# A nanobody on the aromatic face of a DUF5666 domain

The surface covered by this nanobody was built from strands and their connecting loops, with a cluster of aromatic side chains flanked by aliphatic and polar ones. It belonged to a DUF5666 domain-containing protein from Candidatus Kaiserbacteria.

Target sequence: MREIHIANNGLMLLRGATVVSNSFGVIRVSMKWGFADFTWQIHTAPGTKFFTSKGEKETVEDIAAGDTVTVTGMLTGNGEEPTIVAEFVSEK

Starting nanobody: QVQLQESGGGLVQAGGSLRLSCAASGYTGILSVMGWYRQAPGKEREFVAAINSLGFTNYADSVKGRFTISRDNAKNTVYLQMNSLKPEDTAVYYCAANKSPNSDKVYWGQGTQVTVSS

Folding the sequences together gives this model.
Amino acid sequence: MREIHIANNGLMLLRGATVVSNSFGVIRVSMKWGFADFTWQIHTAPGTKFFTSKGEKETVEDIAAGDTVTVTGMLTGNGEEPTIVAEFVSEK
Amino acid sequence: QVQLQESGGGLVQAGGSLRLSCAASGYTGILSVMGWYRQAPGKEREFVAAINSLGFTNYADSVKGRFTISRDNAKNTVYLQMNSLKPEDTAVYYCAANKSPNSDKVYWGQGTQVTVSS
């Protein structure tokens, strides 16, 4: 199930995003927005939590290209690179 | 009802430039995504470029670096600046839009012809 939610304060939910790459903990995901896909950069912070599909804790290194994830975090940046500083990254 | 009207098509020599516009009417909100597809004779319609209401863009590989999509949210208008045009860019260009990021409903324009001569 695909879902995008954007709160007034910049809090984002991306449900059903596809991981494109994970280069040294900078995760890029592709997410359908209407008829087109857009790429988001997912940056981690010390408090970012990662979970398996069963809800068990894991780490940023466990996120691989091709995975389906849900990302929750704050939208940041100046609009040239759509970046989320993640609070949660959950595998499907 | 959302209605999309393209303009700016025409005949141009290879290496030239052209600017397409697409104005939306019949909707008072901000269209969540607007963009362009194209269809050449005997080919399937293909994605060209899209821009969402946050300003994020996506381009087909074949046009990346040559085409630039932009929008004016206040006017619900999307633009496609086409530079370094090639004969392979010859097609009818269709404007497309969705009302929300989660919607499957795509609105289409009637198309505008772009012809690039060698």

All structures and effects on binding were computed rather than measured, so they may be mistaken. Residues are numbered sequentially along each chain, not by an antibody scheme.

At the start, the nanobody's CDR1, CDR3 and framework surrounded the target's W33 to A36, while CDR2 lay against target W33, F38 and W40. CDR3 also reached the target's N-terminus. Each candidate was made from the best design so far and compared with it.

## CDR3 and the target's aromatic turn

We begin with A97K/D104S in CDR3, which was predicted to diminish binding greatly. Position 97 only grazed target F35, before and after, while position 104 went from brushing target R2 to brushing K32, G34 and F35. Elsewhere, binder S32 lost its hydrogen bonding to target W33, and binder N98 its bond to the F35 backbone. The pair may have unsettled the grip on this turn, though neither change could be blamed individually.

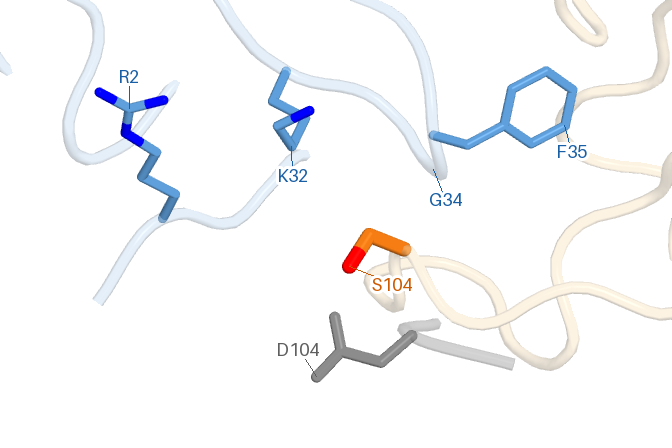
D104S is shown near target R2, K32, G34 and F35, with the old side chain gray, the new one orange and target residues blue. Only one of the repeated predictions is pictured each time, with dashes for its possible hydrogen bonds; some don't hold up in repeat predictions, and the text doesn't count them.

S100F/P101V, in the same loop, was predicted to be deleterious. The phenylalanine, like the serine, scarcely reached target G34. Valine kept proline's packing on target I4 and W33 and its backbone bond to G34, but lost the bond to R2, and binder N102 lost its bond to target I4. Proline restricts a backbone, so replacing it may have loosened the loop. The starting design remained the best so far.

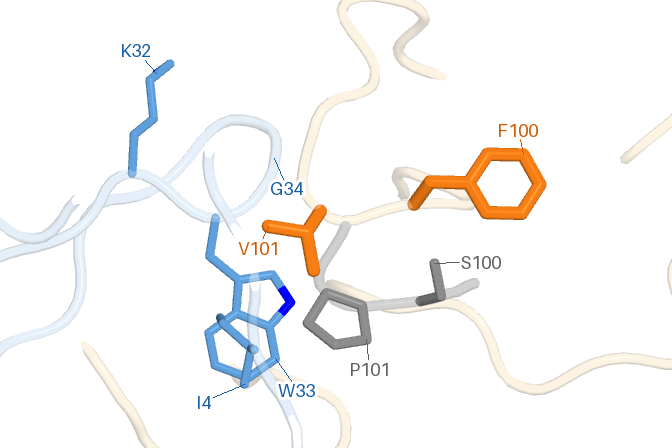
S100F/P101V is shown with target I4, K32, W33 and G34.

## CDR2 and the neighboring strands

F56S in CDR2 was predicted to boost binding. Phenylalanine had rested on target F38, W40 and P82. Serine kept F38 and P82 and added hydrogen bonds to the backbone of target G79 and E80, while binder L54 picked up W40 and N78. A small polar residue probably let CDR2 settle closer to this target loop. The change was carried forward.

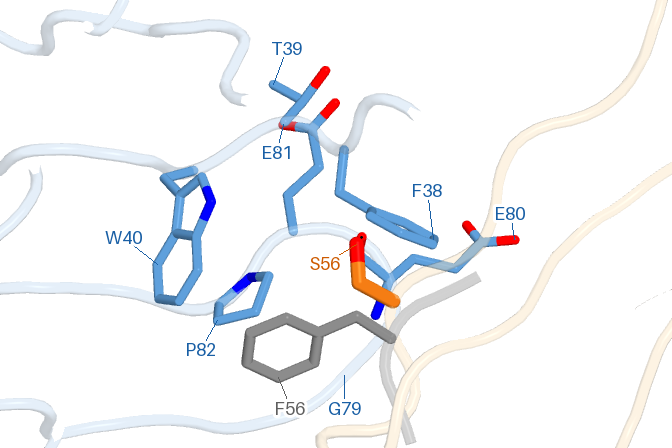
F56S is shown with target F38, W40, G79, E80 and P82.

For N52T, also in CDR2, the predicted effect was deleterious. Threonine packed on target W33 and F38 just as asparagine had, but its neighbors shifted. Binder S32 lost its backbone bond to W33, and binder L54 traded target W40 and N78 for M12. Threonine branches close to the backbone, which may have fitted poorly against these rings.

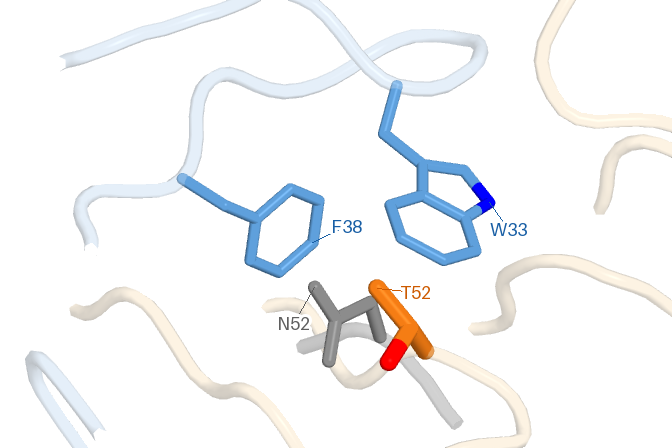
N52T is shown beside target W33 and F38.

One position earlier, I51V was predicted to be neutral. Both side chains made only glancing contact with target F38, so trimming a methyl group apparently cost the interface nothing. Isoleucine stayed.

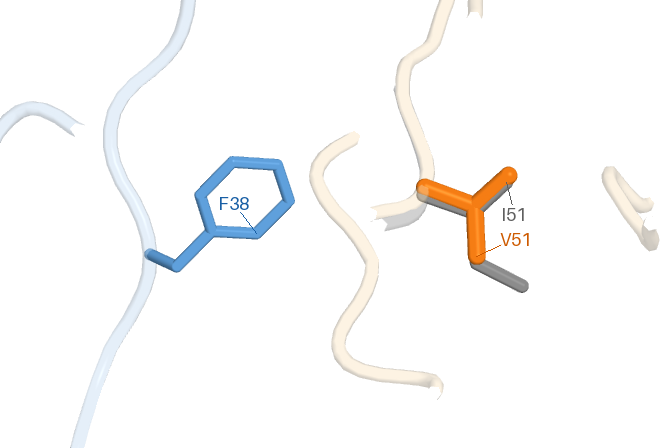
I51V is shown near target F38.

G35H/A50K, spanning CDR1 and CDR2, was predicted to be strongly deleterious. Binder G35 had lain at the edge of target F35, and binder A50 had packed on target F35 and F38. This candidate could not be placed reliably on the target, so its contacts were unknown. Large polar side chains plausibly crowded the space those rings occupied.

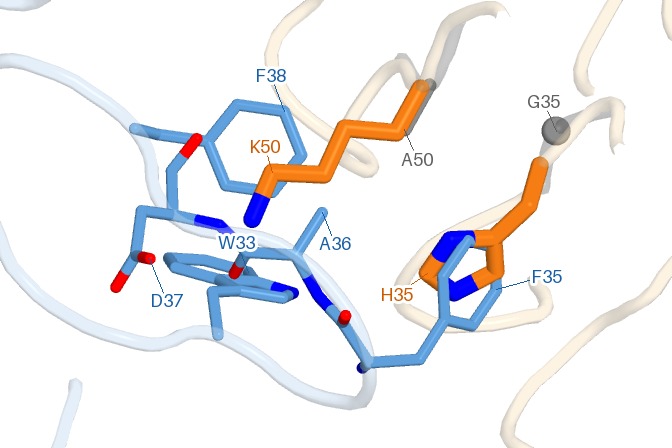
G35H/A50K is laid onto the earlier design's pose, with target W33, F35 and F38.

With L54N/P101H, in CDR2 and CDR3, predicted binding fell sharply. Leucine had touched target W33, W40, L75, N78 and P82 and made a backbone bond to G79, whereas asparagine touched only I6 and L75. Binder S56 also lost its bonds to target G79 and E80. Histidine preserved proline's contacts, so suspicion fell on the polar amide in a hydrophobic patch, although the pairing left that unproven.

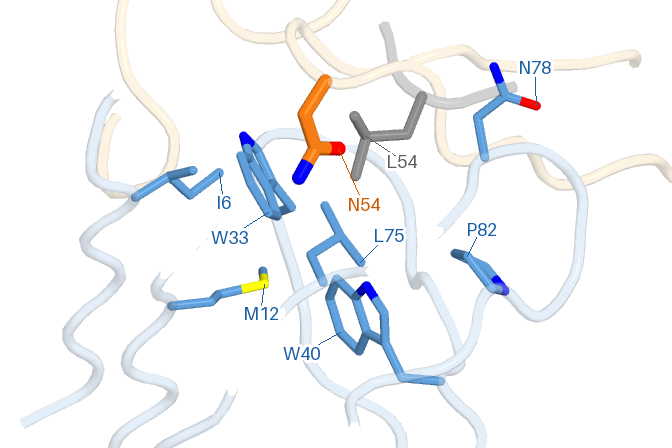
L54N is shown with target I6, W33, W40, L75, N78 and P82.

S56E/A97K, again in CDR2 and CDR3, was predicted to diminish binding severely. Glutamate added contact with target T39 but lost serine's bond to the E80 backbone, and it brought a negative charge near that acidic residue. Lysine still hardly met target F35, and binder A50 lost its packing on target F38. Both A97K candidates fared badly, perhaps because lysine disturbed the base of CDR3, but it was never tried alone.

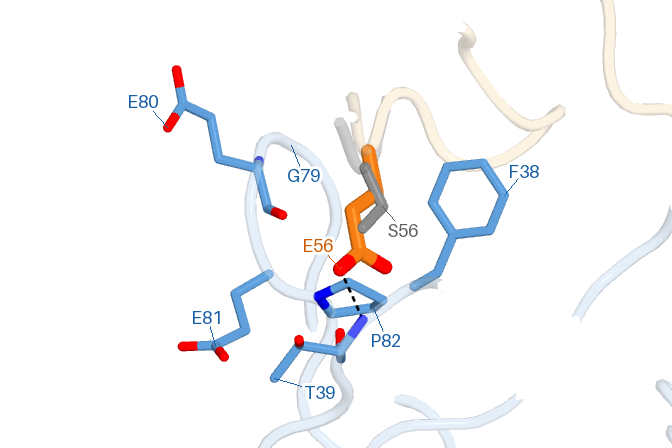
S56E is shown with target F38, T39, G79, E80 and P82.

Back in CDR2, N52I was predicted to be highly deleterious. Packing on target W33 and F38 persisted, but binder S32 lost its backbone bond to W33, and binder L54 let go of target N78 and G79. Isoleucine shares threonine's branching and is larger and nonpolar. Together, these candidates suggested that asparagine's shape or amide mattered more here than hydrophobicity.

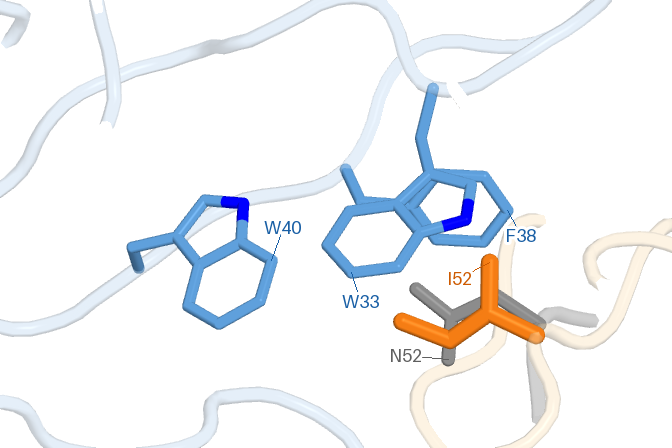
N52I is shown with target W33, F38 and W40.

N58H, further along CDR2, was predicted to leave binding essentially unchanged. Asparagine's hydrogen bond to the backbone of target D37 gave way to histidine packing on target F38, and binder T57 lost its bond to target E80. Gains and losses may have balanced. The best design so far still carried only F56S.

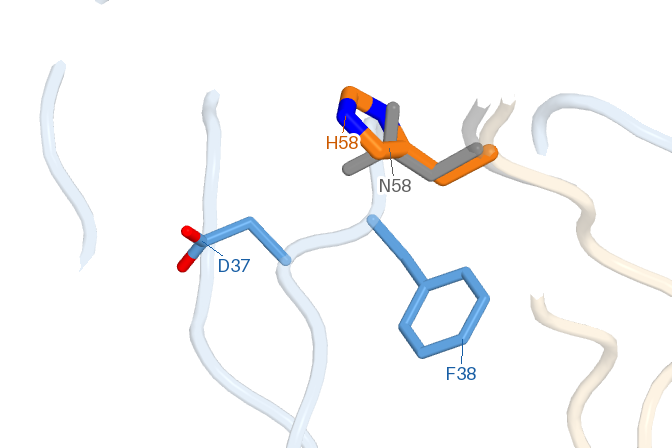
N58H is shown beside target D37 and F38.

## CDR1, CDR2 and the target's glycine-containing loops

V33N/T57I was predicted to be beneficial. In CDR1, asparagine retained valine's packing on target W33, F35 and F38 and added a hydrogen bond to the W33 backbone. In CDR2, isoleucine gave up threonine's bond to target E80 but packed on G79 and E80, with a backbone bond to G79. Nearby, binder S56 bonded to target W40, and binder L54 moved from W40 and N78 toward M12. Either change could have supplied the gain, and both were kept.

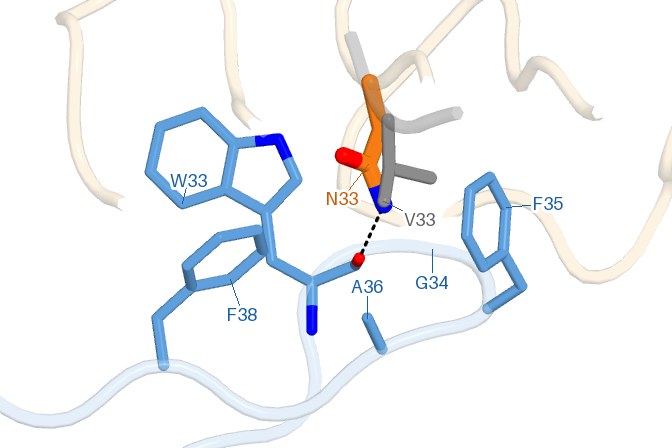
V33N is shown with target W33, G34, F35, A36 and F38.

The prediction for G55Y in CDR2 was neutral. Glycine and tyrosine made the same backbone bond to target G79, and the ring added no packing. This position seemed to work through its main chain, and glycine was retained.

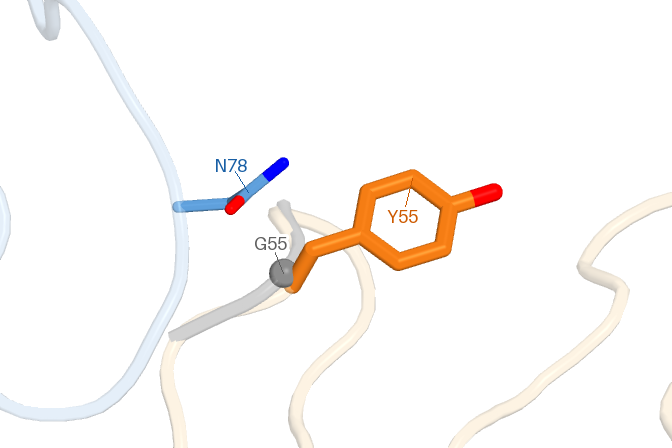
G55Y is shown near target N78.

I51V, tried on this newer background, was again predicted to be neutral. Contact with target F38 remained marginal. A salt bridge between binder D104 and target K32 disappeared without evident cost, and the change was not kept.

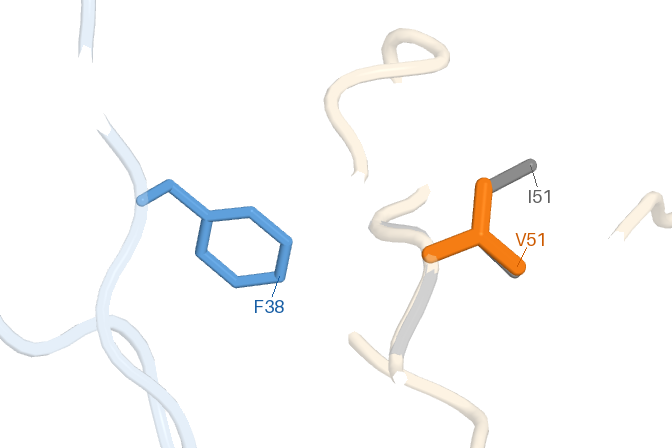
I51V is shown with target F38.

The CDR2 pair S53Y/N58T was predicted to boost binding. Serine had only skimmed target W33, whereas tyrosine packed against it. Threonine preserved asparagine's bond to the target D37 backbone and its packing on F38. The new aromatic contact was an appealing explanation, though it was never isolated. Binder S32 lost its backbone bond to W33 here too, so that loss alone was unlikely to explain the earlier setbacks. This became the best design so far.

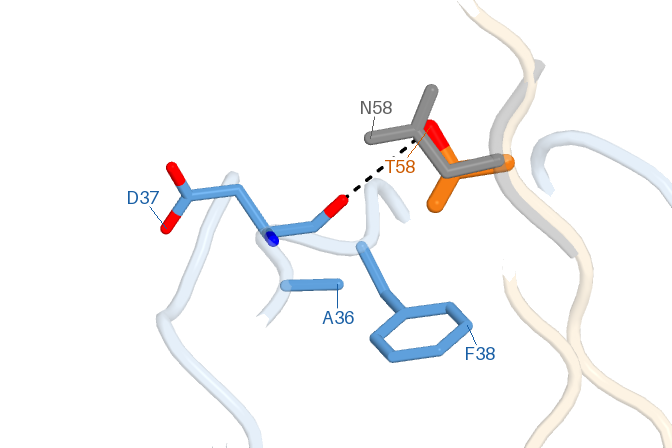
N58T is shown with target A36, D37 and F38.

## The hydrophobic patch and the N-terminal strand

A large drop in binding was predicted for L54N/Y59F in CDR2. Leucine had been nestled against target I6, M12, W33 and L75, and tyrosine had rested on target E80. No trustworthy complex emerged, leaving no new contacts to inspect. Both L54N candidates were consistent with a need for a nonpolar side chain here, but each carried another change.

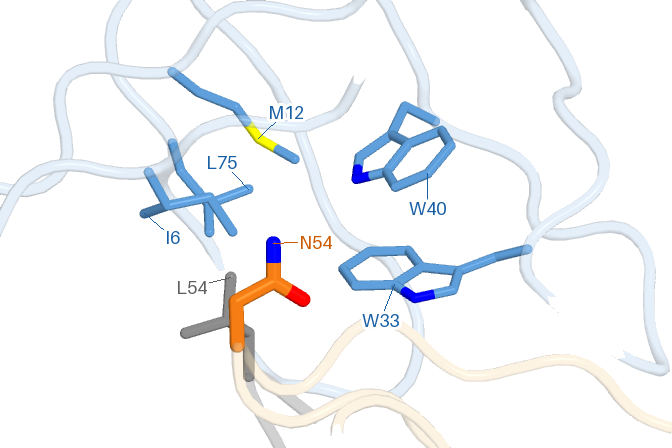
L54N is shown with target I6, M12, W33, W40 and L75.

N102G in CDR3 was predicted to diminish binding markedly. Asparagine had hydrogen-bonded to the backbone of target I4, while glycine merely brushed target R2. Binder L54 also lost contact with target L75, and binder T58 with target F38. Glycine probably removed an anchor and made the loop more flexible, so asparagine stayed.

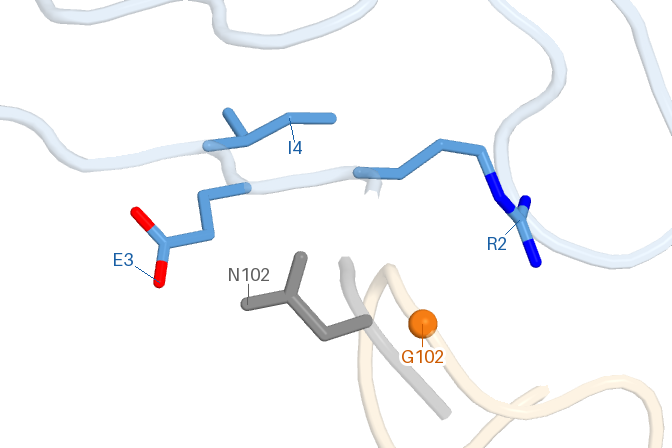
N102G is shown with target R2, E3 and I4.

## The whole interface

The best design overall carried V33N/S53Y/F56S/T57I/N58T. It was predicted to bind far better than the starting nanobody, with a confidently modelled interface.

Final nanobody: QVQLQESGGGLVQAGGSLRLSCAASGYTGILSNMGWYRQAPGKEREFVAAINYLGSITYADSVKGRFTISRDNAKNTVYLQMNSLKPEDTAVYYCAANKSPNSDKVYWGQGTQVTVSS

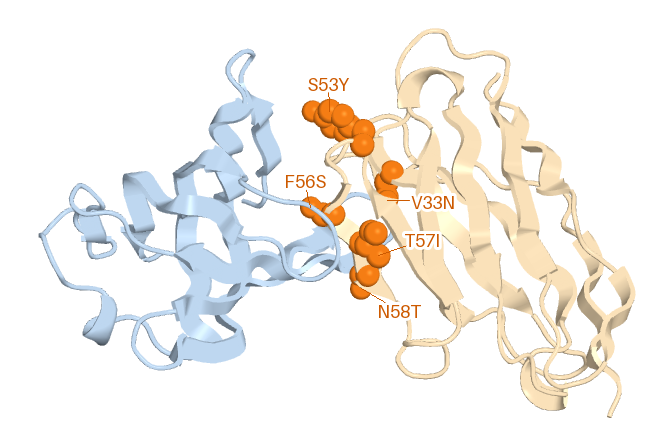
The final complex is shown with the target pale blue, the binder pale orange and side chains that differ from the start as orange spheres.

The predictions favored a binder that enclosed the target's W33, F35 and F38. Binder N33, N52 and Y53 met W33, while binder Y37, F47, A50, A96, N98 and V106 surrounded F35. Hydrophobic L54 covered the target's I6, M12 and L75, and binder P101 lay on target I4 and W33.

Around that core, the models favored compact polar side chains. Binder N33, T58, N98 and N102 bonded to the target backbone, and serine outperformed phenylalanine at binder position 56. Binder G55 and I57 held target G79 through their own backbones. Positions 51, 55 and 58 tolerated the substitutions tried.

The clearest things to avoid, according to single changes, were branched threonine or isoleucine at binder position 52 and glycine at 102. Paired changes argued more tentatively against a polar residue at 54, glutamate at 56, replacing proline at 101, and bulky or charged side chains at 35, 50 and 97, where the binder met the target's aromatic rings.